The starting design was a nanobody that sat against a helical surface of a putative glutaredoxin-like plant protein with a thioredoxin-like fold.

Target sequence: MDRVKDLASKSAAVIFTKSTCCMCHSIKALFYDLGASPAVYEVDHDPDMERALRRLGCNPAFPAVFVGGKYVGSAKDVISLHVDGTLKQKLIEARAIWL

Starting nanobody: EVQLVESGGGVVQPGRSLRLSCAASGFTDSWYVDHWVRQAPGKGLEWIGNIFSDGGIVYNPSLKSLVTISRDDSTNTLYLQMNSLRAEDTAIYYCARVTFDLHGTGGLFEYWGKGTLVTVSS

Predicted starting complex, target first:
Amino acid sequence: MDRVKDLASKSAAVIFTKSTCCMCHSIKALFYDLGASPAVYEVDHDPDMERALRRLGCNPAFPAVFVGGKYVGSAKDVISLHVDGTLKQKLIEARAIWL
Amino acid sequence: EVQLVESGGGVVQPGRSLRLSCAASGFTDSWYVDHWVRQAPGKGLEWIGNIFSDGGIVYNPSLKSLVTISRDDSTNTLYLQMNSLRAEDTAIYYCARVTFDLHGTGGLFEYWGKGTLVTVSS
């Protein structure tokens, strides 16, 4: 079983990050502001995990974001969903936040 | 033409305070995030914090007690206030703006200033 798929399925919201990525910090903060508690995995020293993300068809752009076990995208994708209200809805559906 | 220009760097004694500025010009209205980042000699980039276009501010937890980020929207100028400076705060300080083309087919765009050097030395 691919480790990335396993980690992404164990939490309602999962964010893979690099420490040098400015938008990784911003997207984490957005999730916390929406009331979510995402599982955050820093891949700075885990090249096997980065390769696994590529094999799943996830562009290695960071952050790499999963909601309800499904790949959502990176920073632009998350911001786009947030602006149109879809991100909050996806988090509710995944039980990452409660109304 | 978009531009970010940092200023306010220089040599400062330990224990003193310093405020850095980042003047942004040529940017159109869009959703964006402004960041402060620093790089000490021989080290990698260290993220200091960000301010969202709607005013939300986030800090690196390890630096939160030492710095304050603010922005003057009337002058489109980002500020970094640093207090009780120590030799370990010696670094090149960069501002960066990340913009999003949420309307069209464009993507995420990162713009960086050239940096301003802060040297903390007796």

All structures and outcomes were computed rather than measured, with each effect judged by comparing how a model rated the predicted interfaces. Residues are numbered sequentially along each chain, not by an antibody scheme.

On one side of the site, the binder's His35, Trp47 and Trp112 surrounded target Cys22, while its Val33, Val98 and Phe100 met target Met23. From CDR2, Asn50 hydrogen-bonded to target Ser26, Phe52 rested on the same serine, and Val58 touched target Ala29. On the other side, the binder's Trp31, Phe100 and Leu102 gathered around target Ile79, and the backbone of binder Gly106 hydrogen-bonded to target Lys76. Each step mutated the current lead, meaning the best nanobody so far.

## Step 1: Leu102 to Ser

Changing Leu102 to Ser in CDR3 left predicted affinity about the same. The leucine had lain against target Ile79, Ser80 and Val83, whereas serine found no lasting partner. New contacts elsewhere, including binder Phe100 with target Val83, may have compensated. The mutation was not kept.

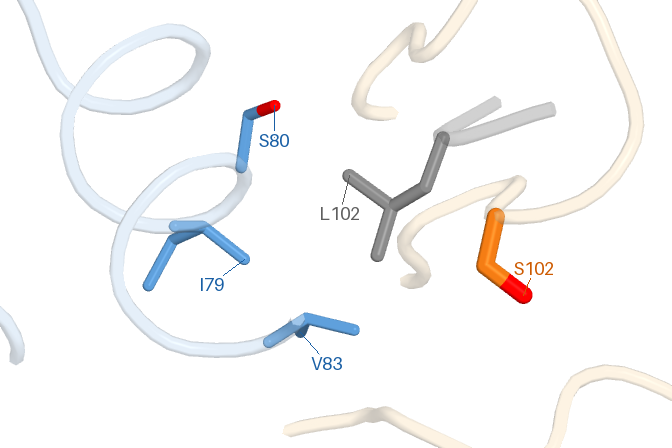
Leu102 to Ser, with the old side chain in gray, the new one in orange, and target Ile79, Ser80 and Val83 in blue. Dashes in these pictures mark polar contacts in a single prediction; the text counts only contacts that most of the models share.

## Step 2: Asn50 to Ser and Phe100 to Trp

With Asn50 changed to Ser and Phe100 to Trp, the design ranked far lower, and the model could not place it confidently. Serine may have been too short to reach target Ser26, or tryptophan too bulky beside target Met23, Lys76 and Ile79. The effects could not be separated, and both mutations were dropped.

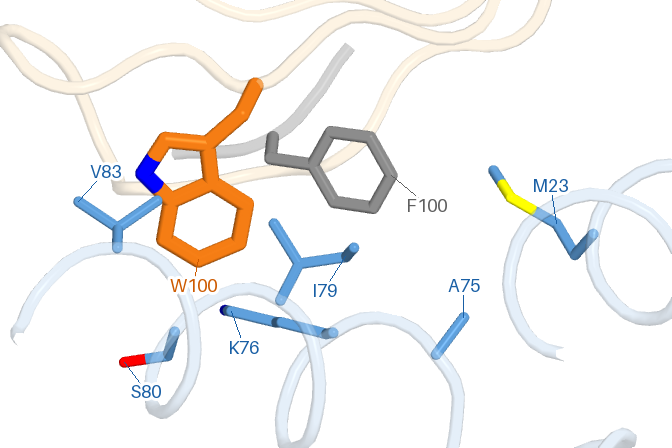
Phe100 to Trp among target Met23, Ala75, Lys76, Ile79, Ser80 and Val83.

## Step 3: Phe100 to Asn

Mutating Phe100 to Asn made little difference to predicted binding. The ring's packing gave way to a hydrogen bond with target Lys76, and the nanobody shifted. Binder Trp31 moved from target Ile79 to Lys76, while binder Trp47 gained target Ser26 and Ala29. One arrangement apparently substituted for another, and the current lead stayed unchanged.

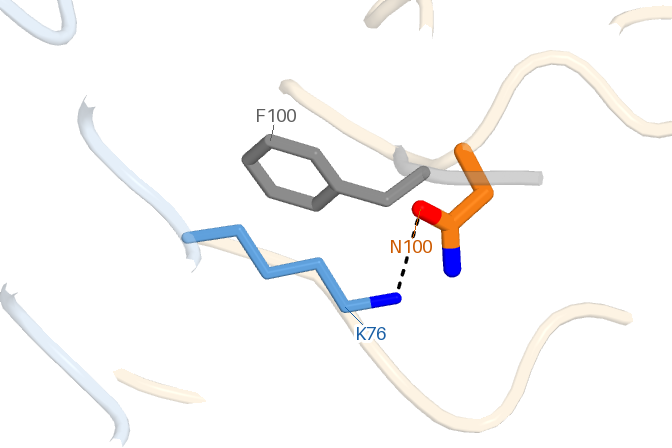
Phe100 to Asn beside target Lys76, with the old binder laid onto the new pose.

## Step 4: Val98 to Gly and Leu102 to Val

The pairing of Val98 to Gly with Leu102 to Val was expected to hurt greatly and was discarded. No reliable binding arrangement emerged. Because position 102 had tolerated serine, suspicion fell on the loss of Val98's packing against target Met23, although neither mutation was tested alone.

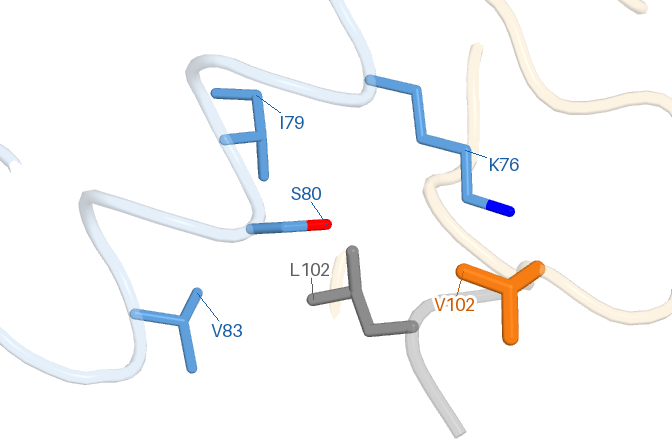
Leu102 to Val, overlaid on the earlier pose, near target Lys76, Ile79, Ser80 and Val83.

## Step 5: His35 to Gln

Predicted binding was weaker after His35 was changed to Gln, so histidine stayed. Its ring had rested against target Cys22, and the variant's placement was uncertain. Glutamine offers similar hydrogen-bonding groups, but its flexible chain may have been a poor substitute for a flat ring.

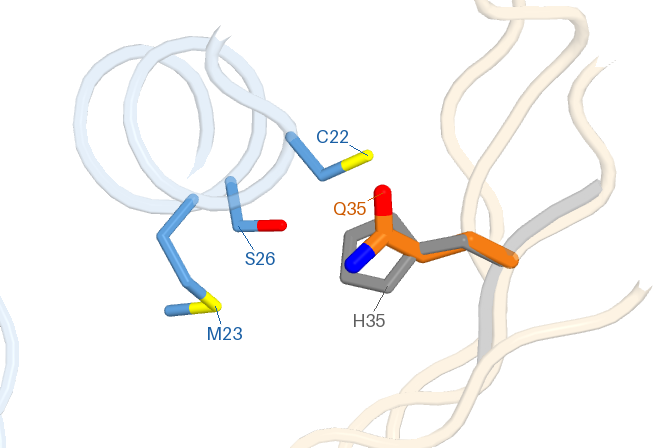
His35 to Gln, overlaid on the earlier pose, near target Cys22, Met23 and Ser26.

## Step 6: Phe52 to Trp and Gly104 to Leu

Together, Phe52 to Trp and Gly104 to Leu made the nanobody much less likely to bind, by the model. Phe52 had leaned on target Ser26, and Gly104 had only grazed target Lys76. Crowding by the larger ring or reduced CDR3 flexibility could have been responsible, but there was no dependable structure to decide between them. Neither mutation was retained.

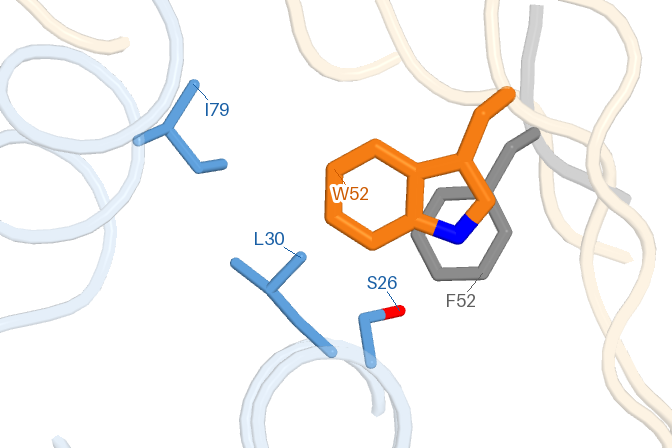
Phe52 to Trp beside target Ser26, Leu30 and Ile79.

## Step 7: Trp31 to Tyr

Changing Trp31 to Tyr in CDR1 increased predicted affinity. Tyrosine preserved the contact with target Ile79 and added Val83, while binder Phe100 picked up target Ala75. The smaller aromatic ring seemed to fit this hydrophobic patch more comfortably than tryptophan had. This variant became the current lead.

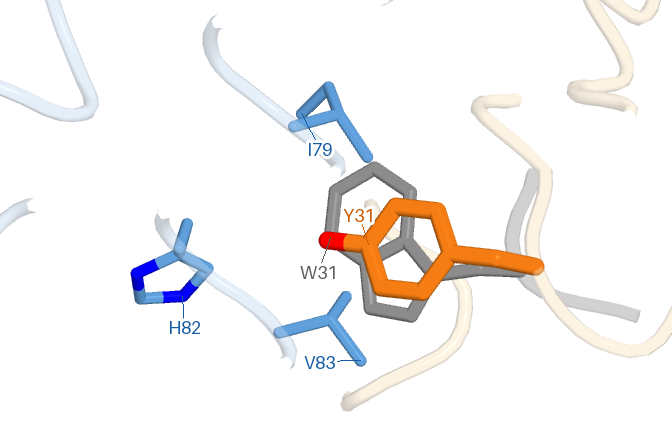
Trp31 to Tyr beside target Ile79, His82 and Val83.

## Step 8: Thr105 to Gly

The Thr105 to Gly variant ranked about level with the current lead and was not adopted. Both residues merely brushed target Lys76, suggesting that the threonine side chain contributed little to the interface.

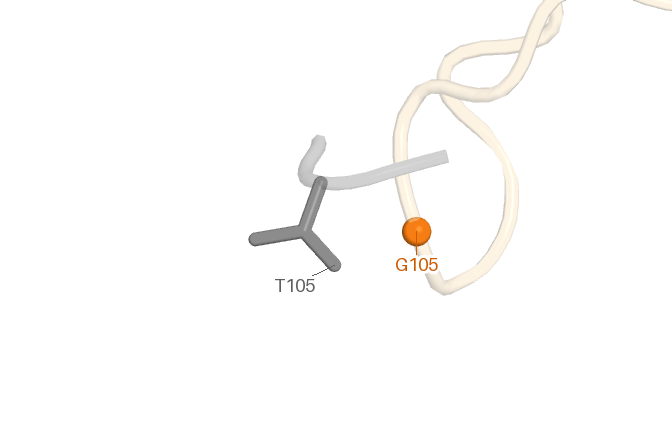
Thr105 to Gly, with the old binder laid onto the new pose and no target residue close enough to draw.

## Step 9: Leu102 to Gln

Predicted affinity decreased when Leu102 was mutated to Gln, and leucine was retained. In the current lead it touched target Ile79 and Ser80, but glutamine made no persistent contact. Binder Tyr31 also lost target Val83, binder Phe100 lost target Ile79, and binder Gly104 lost a backbone hydrogen bond to target Lys76. Since serine had been tolerated earlier, these wider losses offered a better explanation than polarity alone.

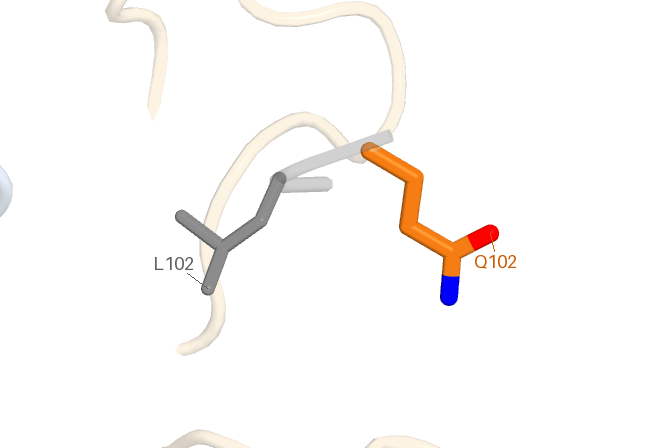
Leu102 to Gln, with the old binder laid onto the new pose and no target residue within drawing range.

## Step 10: Phe100 to Gly

Mutation of Phe100 to Gly gave far weaker predicted binding and was rejected. The ring had spanned target Met23, Ala75, Lys76 and Ile79, linking both sides of the site, and the model found no convincing fit for the variant. Unlike asparagine, glycine had no side chain to offer a hydrogen bond in exchange, and it may also have loosened the loop.

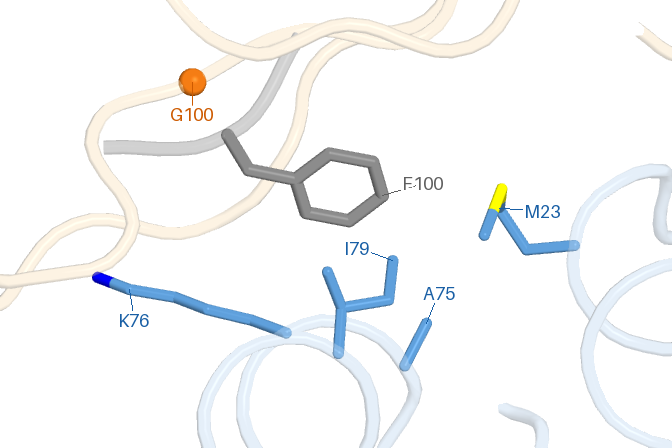
Phe100 to Gly among target Met23, Ala75, Lys76 and Ile79.

## Step 11: Tyr31 to Val

With Tyr31 changed to Val, the design ranked far below the current lead. Its position on the target became uncertain. Valine is hydrophobic, but its short, branched side chain probably could not cover target Ile79 and Val83 as the ring had. Tyrosine stayed.

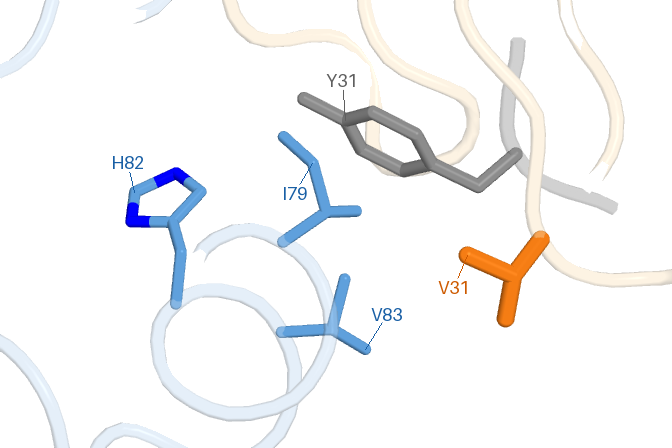
Tyr31 to Val beside target Ile79, His82 and Val83.

## Step 12: Tyr31 to Asn and Asn50 to Ser

Combining Tyr31 to Asn with Asn50 to Ser sharply decreased predicted affinity. The pair removed the ring against target Ile79 and Val83 along with the amide that bonded to target Ser26, and it yielded no trustworthy complex. Either loss might have sufficed, and both mutations were set aside.

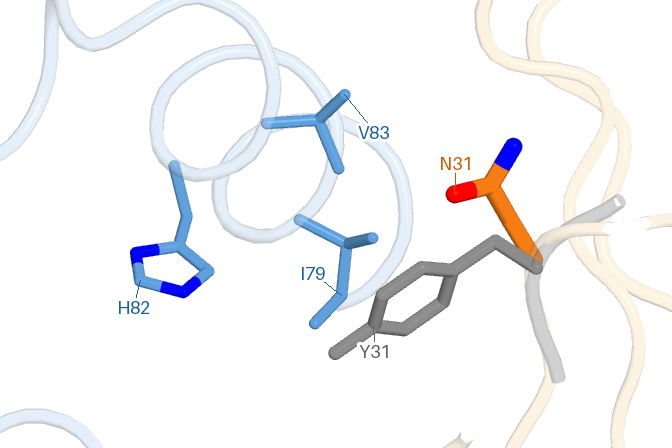
Tyr31 to Asn, overlaid on the earlier pose, near target Ile79, His82 and Val83.

## Step 13: Asp101 to Gly and Gly107 to His

The model judged a variant carrying Asp101 to Gly and Gly107 to His far less likely to bind. Asp101 had hydrogen-bonded to target Lys76 through its backbone, and Gly107 had lain at the fringe of the same lysine. Adding one glycine and removing another may have reshaped CDR3, though the predicted complex was too uncertain to show this. The current lead stood.

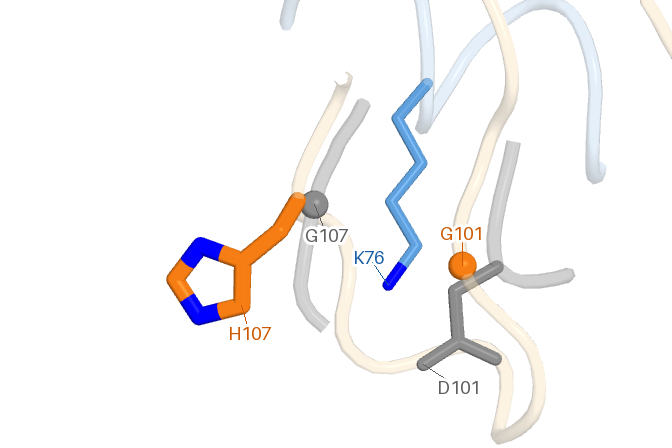
Asp101 to Gly and Gly107 to His, overlaid on the earlier pose, near target Lys76.

## Step 14: Leu102 to Trp

Changing Leu102 to Trp was expected neither to help nor to hurt. Tryptophan lay against target Lys76 instead of Ile79 and Ser80, while binder Gly104 and Gly106 lost their backbone hydrogen bonds to that lysine. The new packing may have roughly balanced the losses, and leucine was kept.

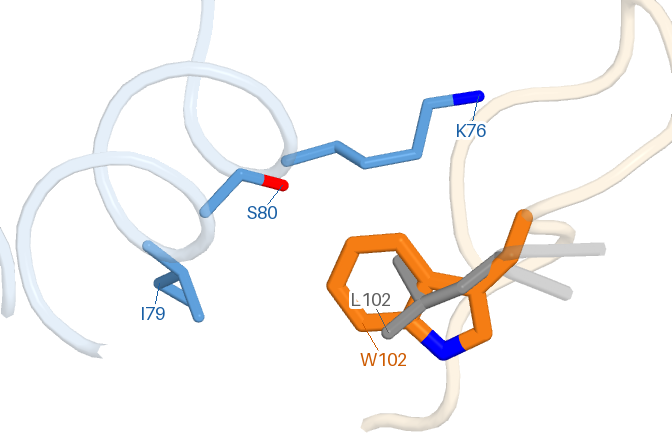
Leu102 to Trp near target Lys76, Ile79 and Ser80, with the old binder laid onto the new pose.

## Step 15: Phe100 to Tyr

Predicted binding became much weaker when Phe100 was changed to Tyr. Although only a hydroxyl was added, the model no longer settled on a clear placement. The space among target Met23, Ala75, Lys76 and Ile79 may have offered neither room nor a hydrogen-bond partner at the ring's tip, a difficulty the shorter asparagine could have avoided. Phenylalanine remained.

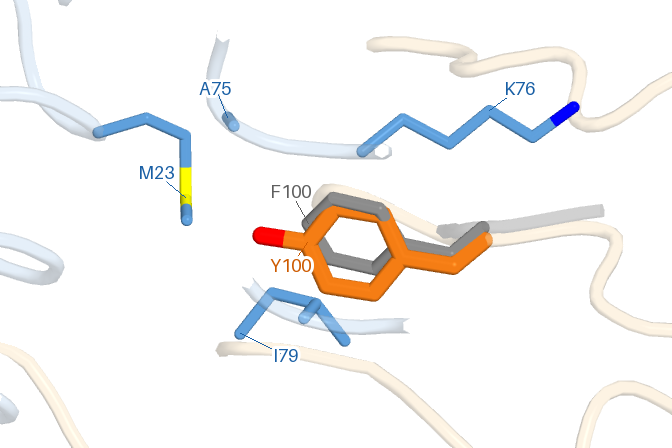
Phe100 to Tyr, overlaid on the earlier pose, among target Met23, Ala75, Lys76 and Ile79.

## Step 16: Gly56 to Leu and Thr105 to Gly

With Gly56 changed to Leu and Thr105 to Gly, the design ranked higher and became the current lead. Leucine reached from CDR2 to target Asp33, where glycine had made no regular contact. Position 105 lost its glancing touch on target Lys76, and binder Gly104 lost its hydrogen bond there. Thr105 to Gly alone had been neutral in the same background, so Leu56 was the likelier source of the gain.

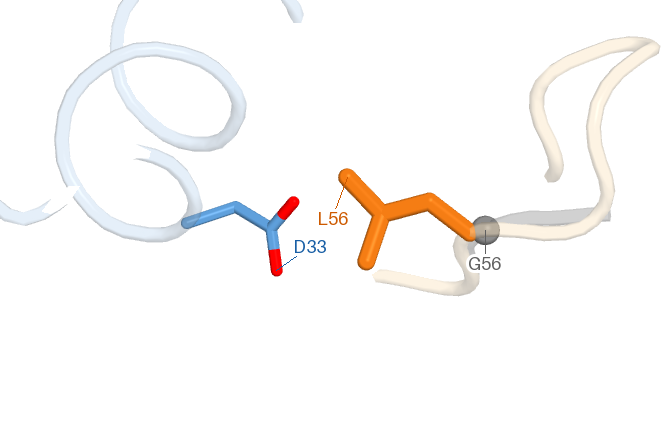
Gly56 to Leu beside target Asp33.

## Step 17: Val58 to Leu

Mutating Val58 to Leu greatly increased predicted affinity. Valine had touched only target Ala29, whereas the longer leucine also reached Leu30 and Asp33. Its neighbours adjusted: binder Trp47 gained target Ser26 and Ala29, binder Phe52 moved from target Ser26 to Leu30, and binder Leu56 gave up target Asp33. Fuller packing along this helix probably explained the gain, and the mutation was carried forward.

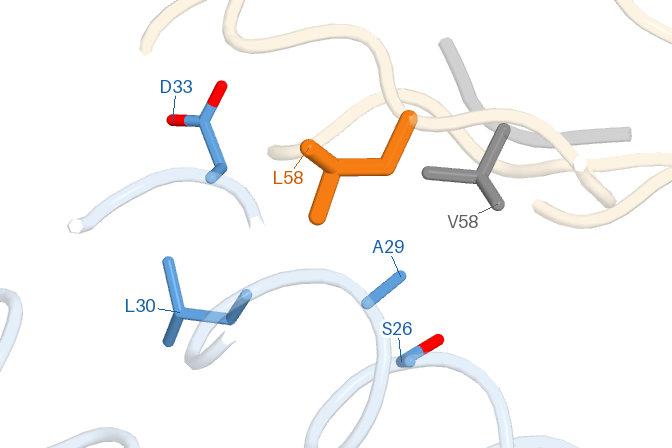
Val58 to Leu beside target Ser26, Ala29, Leu30 and Asp33.

## Step 18: Gly106 to Trp

The change of Gly106 to Trp left predicted binding essentially as it was. The hydrogen bond to target Lys76 survived, plausibly because it came from the backbone. The large ring added no lasting packing against the target, and binder Leu102 lost target Ile79 and Val83. Glycine was retained.

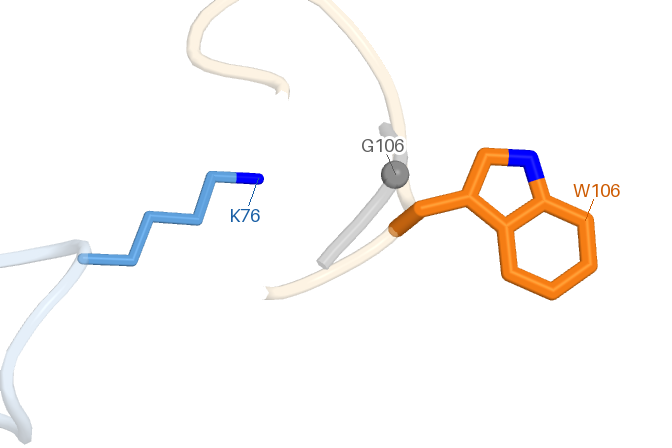
Gly106 to Trp beside target Lys76.

## The design and its interface

The best design overall came from step 17 and ranked far higher than the start, with a confidently predicted interface. It carried Trp31 to Tyr, Gly56 to Leu, Val58 to Leu and Thr105 to Gly.

Final nanobody: EVQLVESGGGVVQPGRSLRLSCAASGFTDSYYVDHWVRQAPGKGLEWIGNIFSDGLILYNPSLKSLVTISRDDSTNTLYLQMNSLRAEDTAIYYCARVTFDLHGGGGLFEYWGKGTLVTVSS

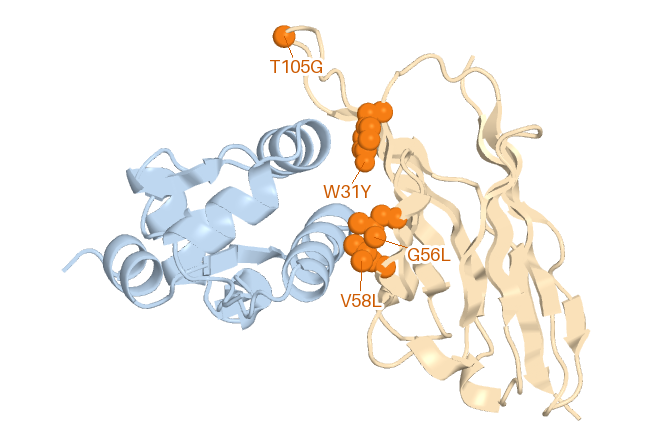
The whole final complex, with the target in pale blue, the binder in pale orange, and side chains that differ from the start as orange spheres.

The predictions favored a binder that covered both helical sides of the site with closely fitted side chains. On one side, they preferred leucine to valine at binder position 58, reaching target Ala29, Leu30 and Asp33, with Phe52 and probably Leu56 in support. Binder His35 stayed against target Cys22, where glutamine fared worse. The binder's Asn50 bonded to target Ser26 and its Val98 met target Met23, although these positions, like Phe52, were changed only in pairs.

On the other side, the predictions favored an aromatic ring at binder position 31, preferably tyrosine, against target Ile79 and Val83. Phenylalanine at binder position 100 bridged target Met23 and Ile79, and asparagine matched it only with a shifted pose. Target Lys76 was held largely by the CDR3 backbone, and binder positions 102, 105 and 106 tolerated some substitutions without an evident gain of their own.

The changes to avoid, by the model, were a short side chain at binder position 31, glycine or tyrosine at 100, glutamine at 35 or 102, and the paired mutation of Asp101 to Gly and Gly107 to His. Chemical similarity was a poor guide on this surface: an extra hydroxyl at position 100 was expected to hurt greatly, while an extra methylene at position 58 was expected to help greatly.